# Fitting an antibody Fv to a DUF1257 protein

This site on a bacterial DUF1257 domain-containing protein poses a mixed chemical problem. Charged side chains, small nonpolar patches and exposed backbone lie close together, so a binder must cover the greasy parts without leaving polar groups buried and unpaired.

Target sequence: MSHFTTMTTQLTDPDALRAALADVGYGEVELHDSPQPLYGYQGDVRSDRAHVIVRRAHIGRASNDLGFLHQEDGHYRAVISEYDRRKHDDSWLARLTARHAYHLTTDTLAAQGFTLTEETTERDGTVRMVLRRFQ

Starting Fv: VH: QITLKESGPTLVKPTQTLTLTCSFSGFSLSEERTMVGWIRQPPGKALEWLALIAANDAKGHTTSLKTRLTISKDTSKNQVVLTMTNMDPVDTATYYCAREKYSISGRIFSVYIWGQGTTVTVSS VL: ELVLTQPPSVSAAPGQKVTISCSGSSSNIGLYGVSWYQQLPGTAPKLLIYDNKWRPSGIPDRFSGSKSGTSATLGITGLQTGDEADYYCGTLDASTPTAVFGGGTELTVL

Computed backbone of the complex, before any changes:
């Protein structure tokens, strides 16, 4: 089965979502102001559309695109191929949601006038950030 | 649709204080991630970023002009005000207000939407 | 202050390709995404590219961007006479911290 299903999520912010997608294995993410069509595993254009897209080349050889469609209520719906559901299961979505919440909290600091001046990754994978206020 | 419009005097004398108002619509400064800033451009010269203000009243100023610049907001009126003291003929420029986007998670700072600009001439 | 360096001018014929460079440092382009702005004569600048390579809605795909290390590049293919404009790169400089722009590049379509 190659059709897409949509699922409600707690995802709300495109920049935090892109960062969260990178945390869970997708470093190449398209951000669009207007929804763009998704592609199926044969390279075919599908009727499903999304604002945030992981193209199938980054997912797997026989995969469909992964999408997130912005809704009027401010949340994204995940647009996930049933073929790829094993890769993008509930545990994966929970990890993505947790990373999105982390990055959203970090961006609250940006709104308070903090700037990132330095970022390092420790040997154990811990990310260390040095912040400085605008003035 | 988001729009920003600058208003204020088009002619000031040297040593006077310039006050410019940015009136905007289609967004509110009560939105946590919203920033409004000011950029200027002298005739025939490059863009120079001046200042910004965030929804929680955090502010930033270009280092060279920090002592001359004041930026403030009135969230209920959808306005941001820039004040620049001790004007000099070299400050003759087009002044733009703009909505700015900043994200630590995305590593982004961009001047997202620009006003049309207002030209201020400083001359005796 | 030229924190970000751009060539002052570039030119090419209609239909051709041109690139515009923006050179910075580890405290700006090395840390933050680069935006590109188009300023047509007599108009306000408009956002053309954000976060190195992404186009806002309404920007045709013949405009492209990339970043390598502390340098960024704007590419324009299929040049049209309507592309004659000044082009600026911009980003955040963490060392100050402040926003910064390049000095601008005047594109002439011959």
């Amino acid at each position: 089965m190659s059709h897409f299903t949509t699922m409600t999520t707690q995802l709300t912010d495109p920049d935090a979502l892109r960062a969260a997608l990178a945390d869970v294995g997708y470093g190449e993410v398209e951000l669009h102001d207007s929804p763009q069509p998704l592609y199926g595993y044969q390279g075919d254009v599908r009727s499903d559309r999304a604002h945030v897209i992981v193209r199938r080349a980054h997912i797997g050889r026989a995969s469909n695109d992964l999408g997130f469609l912005h809704q009027e209520d401010g949340h994204y719906r995940a647009v996930i191929s049933e073929y790829d559901r094993r890769k993008h299961d509930d545990s994966w979505l929970a990890r993505l949601t947790a990373r999105h919440a982390y990055h959203l909290t970090t961006d609250t600091l940006a709104a308070q006038g903090f700037t990132l001046t330095e970022e390092t990754t420790e040997r154990d994978g811990t990310v260390r950030m040095v912040l400085r206020r605008f003035q | 649709q988001i729009t920003l419009k600058e208003s204020g005097p088009t002619l000031v004398k040297p040593t006077q204080t310039l006050t410019l108002t940015c009136s905007f619509s289609g967004f509110s400064l009560s939105e946590e991630r919203t920033m409004v800033g000011w950029i200027r451009q002298p005739p025939g010269k490059a863009l120079e970023w001046l200042a910004l203000i965030a929804a929680n009243d955090a502010k930033g100023h270009t280092t060279s002009l920090k002592t001359r610049l004041t930026i403030s907001k009135d969230t209920s009126k959808n306005q941001v005000v820039l004040t620049m003291t001790n004007m000099d003929p070299v400050d003759t420029a087009t002044y733009y207000c703009a909505r700015e986007k900043y994200s630590i998670s995305g590593r982004i700072f961009s001047v997202y939407i620009w006003g049309q600009g207002t030209t201020v001439t400083v001359s005796s | 202050e030229l924190v970000l360096t751009q060539p002052p001018s570039v030119s090419a014929a209609p239909g051709q390709k041109v690139t515009i460079s923006c050179s910075g440092s580890s405290s700006n382009i090395g840390l933050y995404g680069v935006s590109w702005y188009q300023q047509l004569p007599g108009t306000a600048p408009k956002l053309l590219i954000y976060d190195n390579k992404w186009r806002p809605s309404g920007i045709p795909d013949r405009f492209s961007g990339s970043k390598s290390g502390t340098s960024a590049t704007l590419g324009i293919t299929g040049l049209q006479t309507g592309d004659e404009a000044d082009y600026y790169c911009g980003t955040l400089d963490a060392s100050t911290p402040t926003a910064v722009f390049g000095g601008g590049t005047e594109l002439t379509v011959l």

All structures and outcomes here are computed predictions, and none has been measured. Numbering is sequential along each chain. Binder residues are marked VH or VL, and unmarked residues belong to the target. Each mutant is built on and compared with the template, the best design so far.

## The heavy-chain loops

Q: How does VH R33K/Y102P, in CDR-H1 and CDR-H3, fare?

A: It scores far below the template. VH R33 forms salt bridges with D13, D15 and D107, while VH Y102 rests on A110 and T115 and hydrogen-bonds to the F114 backbone. The mutant has no reliable pose, and this pairing cannot apportion the loss.

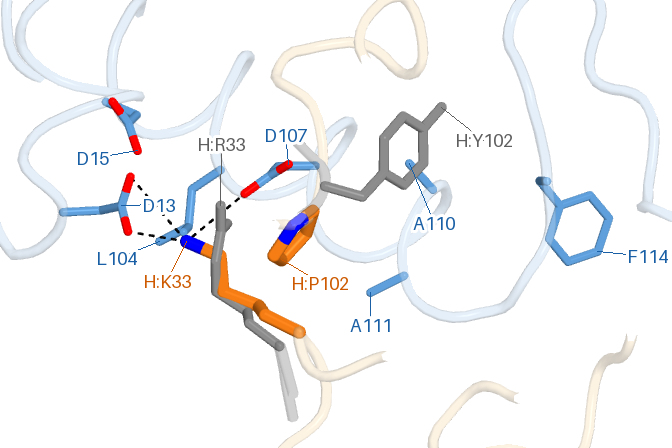
VH R33K/Y102P near target D13, D15, D107, A110 and F114, with old side chains gray, new ones orange and target residues blue. Only one of the repeated predictions is pictured each time, with dashes for its possible hydrogen bonds; only those that persist from model to model count as bonds in the text.

Q: What follows from VH K101S/R107K in CDR-H3?

A: The mutant scores below the template. VH K101 pairs with D15, and VH R107 pairs with E119 while lying against L116. Serine removes a charge and lysine shortens the reach of another, but with the new pose uncertain, either could be responsible.

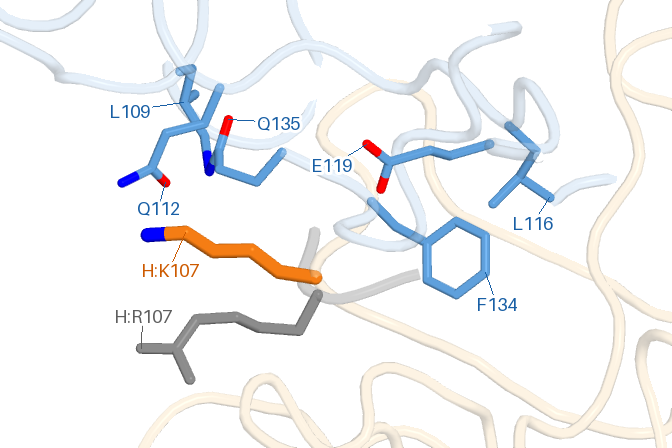
VH R107K with target residues including L116 and E119.

Q: What does VH L52S do in CDR-H2?

A: It scores far below the template. The leucine lies against the ring of F134, a nonpolar contact that small, polar serine probably cannot replace. No dependable placement emerges for the mutant.

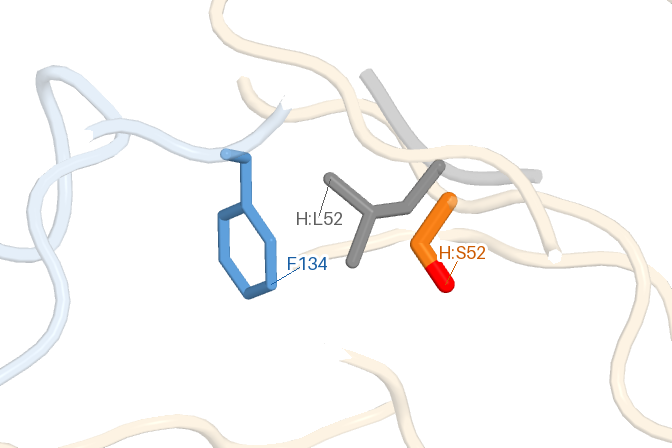
VH L52S beside target F134.

## The edges of the site

Q: Where does VL W54R, in CDR-L2, land?

A: It scores above the template and is carried forward. Tryptophan leans on V29 and E30, whereas arginine hydrogen-bonds to the V29 backbone, despite sitting near the likewise positive R18. VH H61 also gains a hydrogen bond to the Q135 backbone. These bonds may outweigh the repulsion.

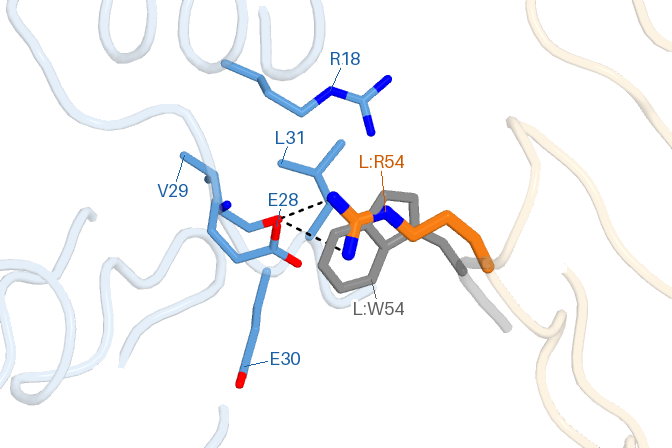
VL W54R among target R18, E28, V29, E30 and L31.

Q: And VH H61S, in CDR-H2?

A: This mutant scores below the template. The histidine's bond to the Q135 backbone disappears, and serine, presumably too short, finds no lasting partner. VL P97 gains contact with F134, apparently too little to compensate.

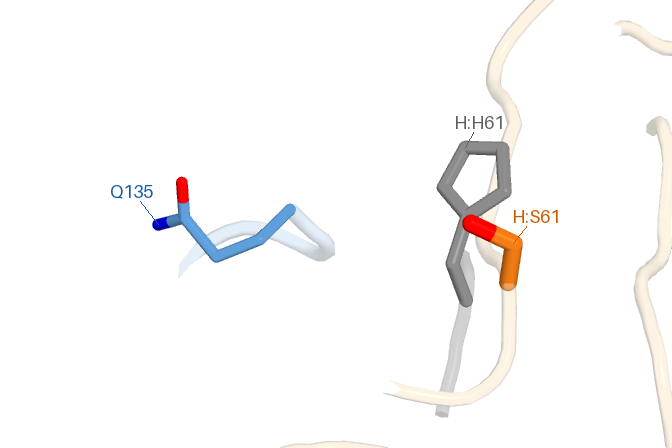
VH H61S beside target Q135.

## The helix end and the target's tail

Q: How does VH Y102P fare alone?

A: By itself it scores far below the template. Here the tyrosine nestles among A110, F114, T115 and F134 and bonds to the F114 backbone. The mutant cannot be placed with confidence. Proline removes the aromatic ring and may also distort CDR-H3.

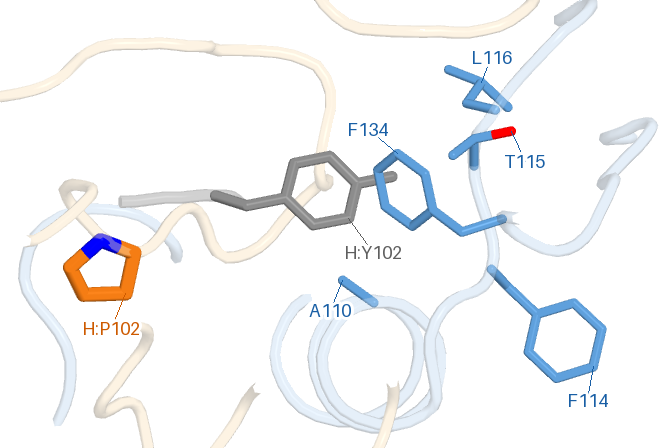
VH Y102P laid onto the template's pose, near target A110, F114, T115 and F134.

Q: What about VH I104S, further along CDR-H3?

A: The result is far below the template. Isoleucine covers T106, A110 and L116, and its backbone bonds to D107. Serine could in principle keep that bond, so lost nonpolar bulk is the likelier cause, though no trustworthy pose confirms it.

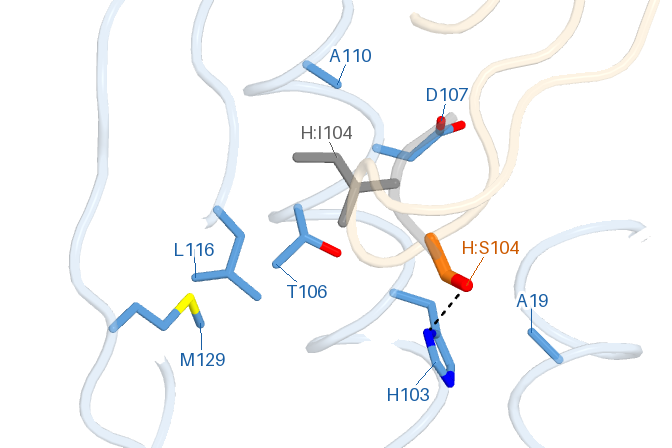
VH I104S near target T106, D107, A110 and L116.

Q: What comes of VH A54F/A58T in CDR-H2?

A: The pair scores above the template, and both edits are kept. VH A54 only grazes A111, but phenylalanine spreads across A111, G113 and F134. VH A58 rests on Q112, while threonine hydrogen-bonds to that residue's backbone and to R133. VH K59 and VH H61 gain backbone-to-backbone bonds with Q135, and VH I104 reaches T115, although VH N56 loses its bond to A111. Fuller packing and new polar pairing may both help, but neither edit is tested alone.

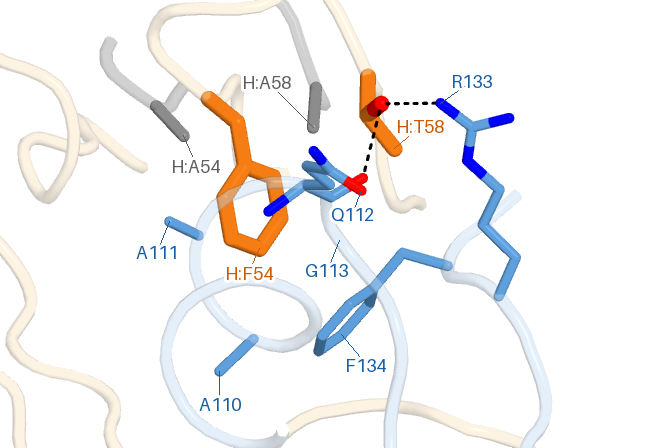
VH A54F/A58T near target A111, Q112, G113, R133 and F134.

Q: How does VH T58D/VL A94S, spanning CDR-H2 and CDR-L3, compare?

A: It scores below the template. Aspartate makes a salt bridge with R133 and touches Q112, but gives up threonine's bond to the Q112 backbone. VL S94 meets T117 as alanine does. VH R33 gains a bridge to D13 and VH K66 a bond to Q135, yet VH L52 leaves F134, and VH K59 and VH H61 lose their backbone pairing with Q135. Those losses along the tail may outweigh the gains.

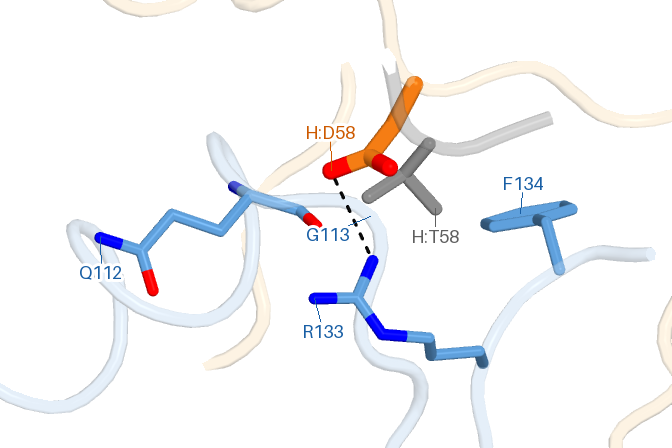
VH T58D near target Q112, G113, R133 and F134.

Q: What is the effect of VH Y102E?

A: Glutamate scores far below the template's tyrosine. It offers a negative charge where the ring covers A110, F114, T115 and F134, and burying that charge is probably costly. The prediction settles on no clear pose.

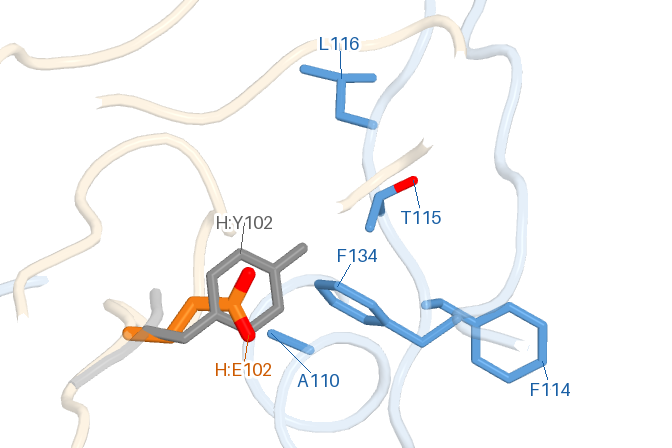
VH Y102E laid onto the template's pose, near target A110, F114, T115 and F134.

## The tip of CDR-H3

Q: What happens with VH G106I?

A: This mutant scores far above the template and replaces it. Glycine has no consistent contact, whereas isoleucine lies against D15 and R18 on a target helix. VH R33 regains its bridge to D13, VH K66 bonds to Q135, and VL R54 settles against R18. Even charged residues offer carbon surfaces, and isoleucine plausibly fills empty space beside them.

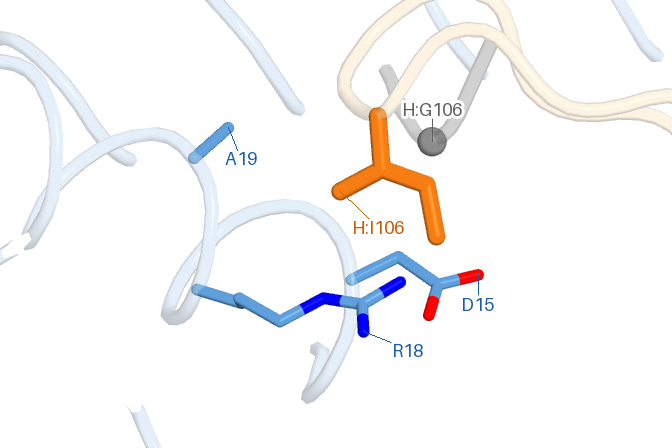
VH G106I near target D15, R18 and A19.

Q: And the neighbouring edit, VH S105G?

A: It scores far below the template. Serine touches H103 and bonds to D107 through both backbone and side chain, while glycine merely brushes that helix. VH S103 also lets go of D107, and the links from VH R33 to D13 and VH K66 to Q135 break. The serine seems to organize the loop around D107.

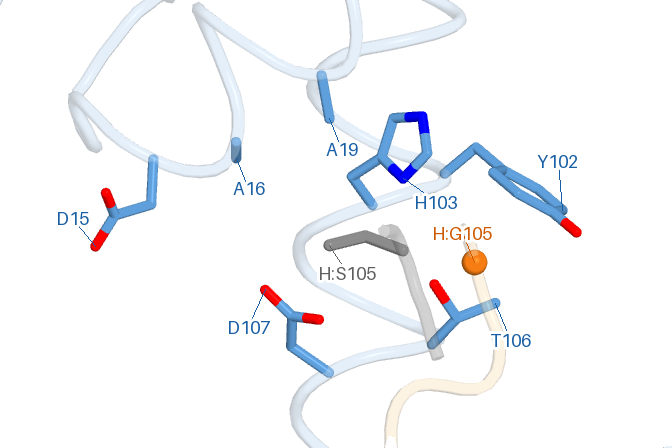
VH S105G near target H103, T106 and D107.

## Around F134 and Q135

Q: Where does VH F54N/Y102T stand?

A: It scores below the template. Asparagine trades the phenyl ring's cover of A111, G113 and F134 for a bond to the A111 backbone. Threonine hardly reaches A110, leaving tyrosine's other contacts unmade. Among other shifts, VH N56 regains its bond to A111 and VH I104 moves from L116 to F114. Losing either ring could explain the drop.

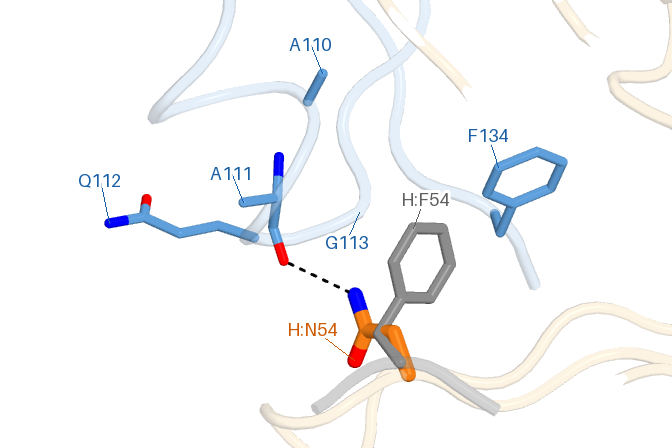
VH F54N near target A111, G113 and F134.

Q: How does VH K59D, in CDR-H2, turn out?

A: The mutant scores below the template. Lysine pairs with Q135 backbone to backbone, but aspartate only skims F134 and Q135, and VH H61 loses its hold on Q135 too. Repulsion from the target's terminal carboxylate is possible, though the contacts do not establish it.

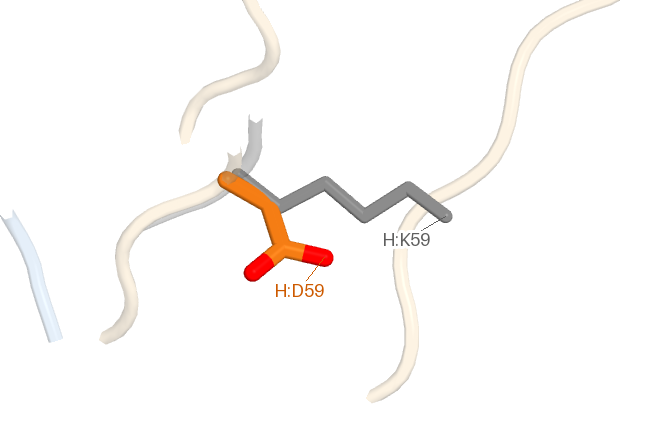
VH K59D, with no target residue close enough to be drawn.

Q: What does VH Y102F/VL A94L do?

A: It scores about level with the template, which stays. Phenylalanine keeps tyrosine's packing without the bond to F114, suggesting that the ring matters more than the hydroxyl. VL L94 touches T115 instead of T117, and its backbone bonds to R132. VH F109 takes over from VH L52 against F134, while VL Y32 loses its bond to L116. Such exchanges may cancel out.

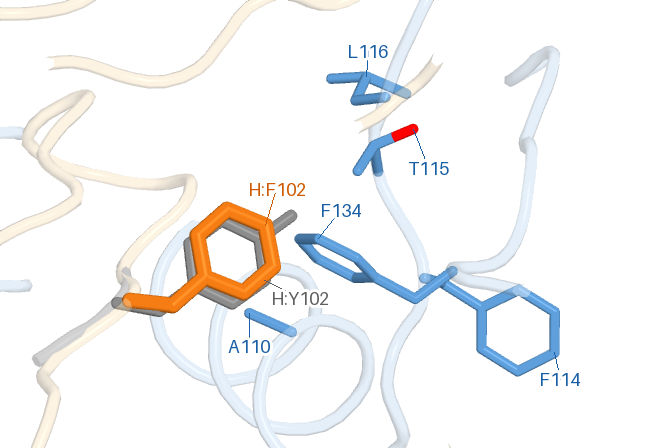
VH Y102F near target A110, F114, T115 and F134.

Q: How does VH F54Y/Y102Q compare?

A: This pair scores far below the template. VH Y54 retains the packing on A111, G113 and F134. Glutamine bonds to the A110 and F114 backbones but no longer covers F114 or F134, and VH K59 and VH H61 lose their bonds to Q135. The missing ring at VH 102 is a likely cause, although the added hydroxyl at VH 54 may contribute.

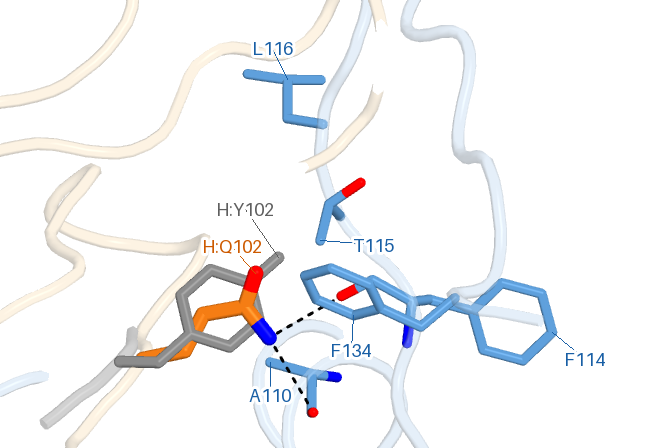
VH Y102Q near target A110, F114, T115 and F134.

## The whole interface

The best design carries VH A54F/A58T/G106I and VL W54R. It scores far above the starting Fv, and its interface is predicted with confidence.

Final Fv: VH: QITLKESGPTLVKPTQTLTLTCSFSGFSLSEERTMVGWIRQPPGKALEWLALIFANDTKGHTTSLKTRLTISKDTSKNQVVLTMTNMDPVDTATYYCAREKYSISIRIFSVYIWGQGTTVTVSS VL: ELVLTQPPSVSAAPGQKVTISCSGSSSNIGLYGVSWYQQLPGTAPKLLIYDNKRRPSGIPDRFSGSKSGTSATLGITGLQTGDEADYYCGTLDASTPTAVFGGGTELTVL

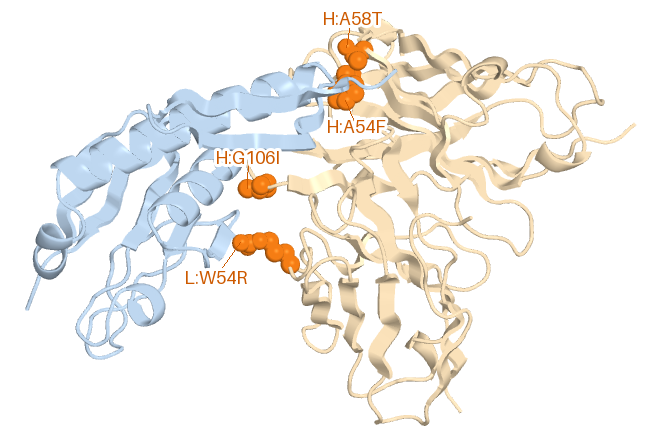
The final complex, with the target pale blue, the binder pale orange and side chains that differ from the start as orange spheres.

The predictions favor an interface centred on CDR-H3: an aromatic ring at VH 102 among A110, F114, T115 and F134, branched nonpolar side chains at VH 104 and VH 106, and serine at VH 105 to bond with D107. In CDR-H2 they favor leucine at VH 52 against F134, phenylalanine at VH 54 together with threonine at VH 58, and VH K59 and VH H61 paired with Q135. At VL 54, arginine reaching the V29 backbone is preferred to tryptophan.

They disfavor proline or glutamate at VH 102, and the mutants carrying threonine or glutamine there also lose ground. They likewise argue against trimming VH 52, 61 or 104 to serine, or VH 105 to glycine. Aspartate near the target's tail deserves caution, since both mutants that introduce it lose the backbone pairing with Q135, even when a new salt bridge forms.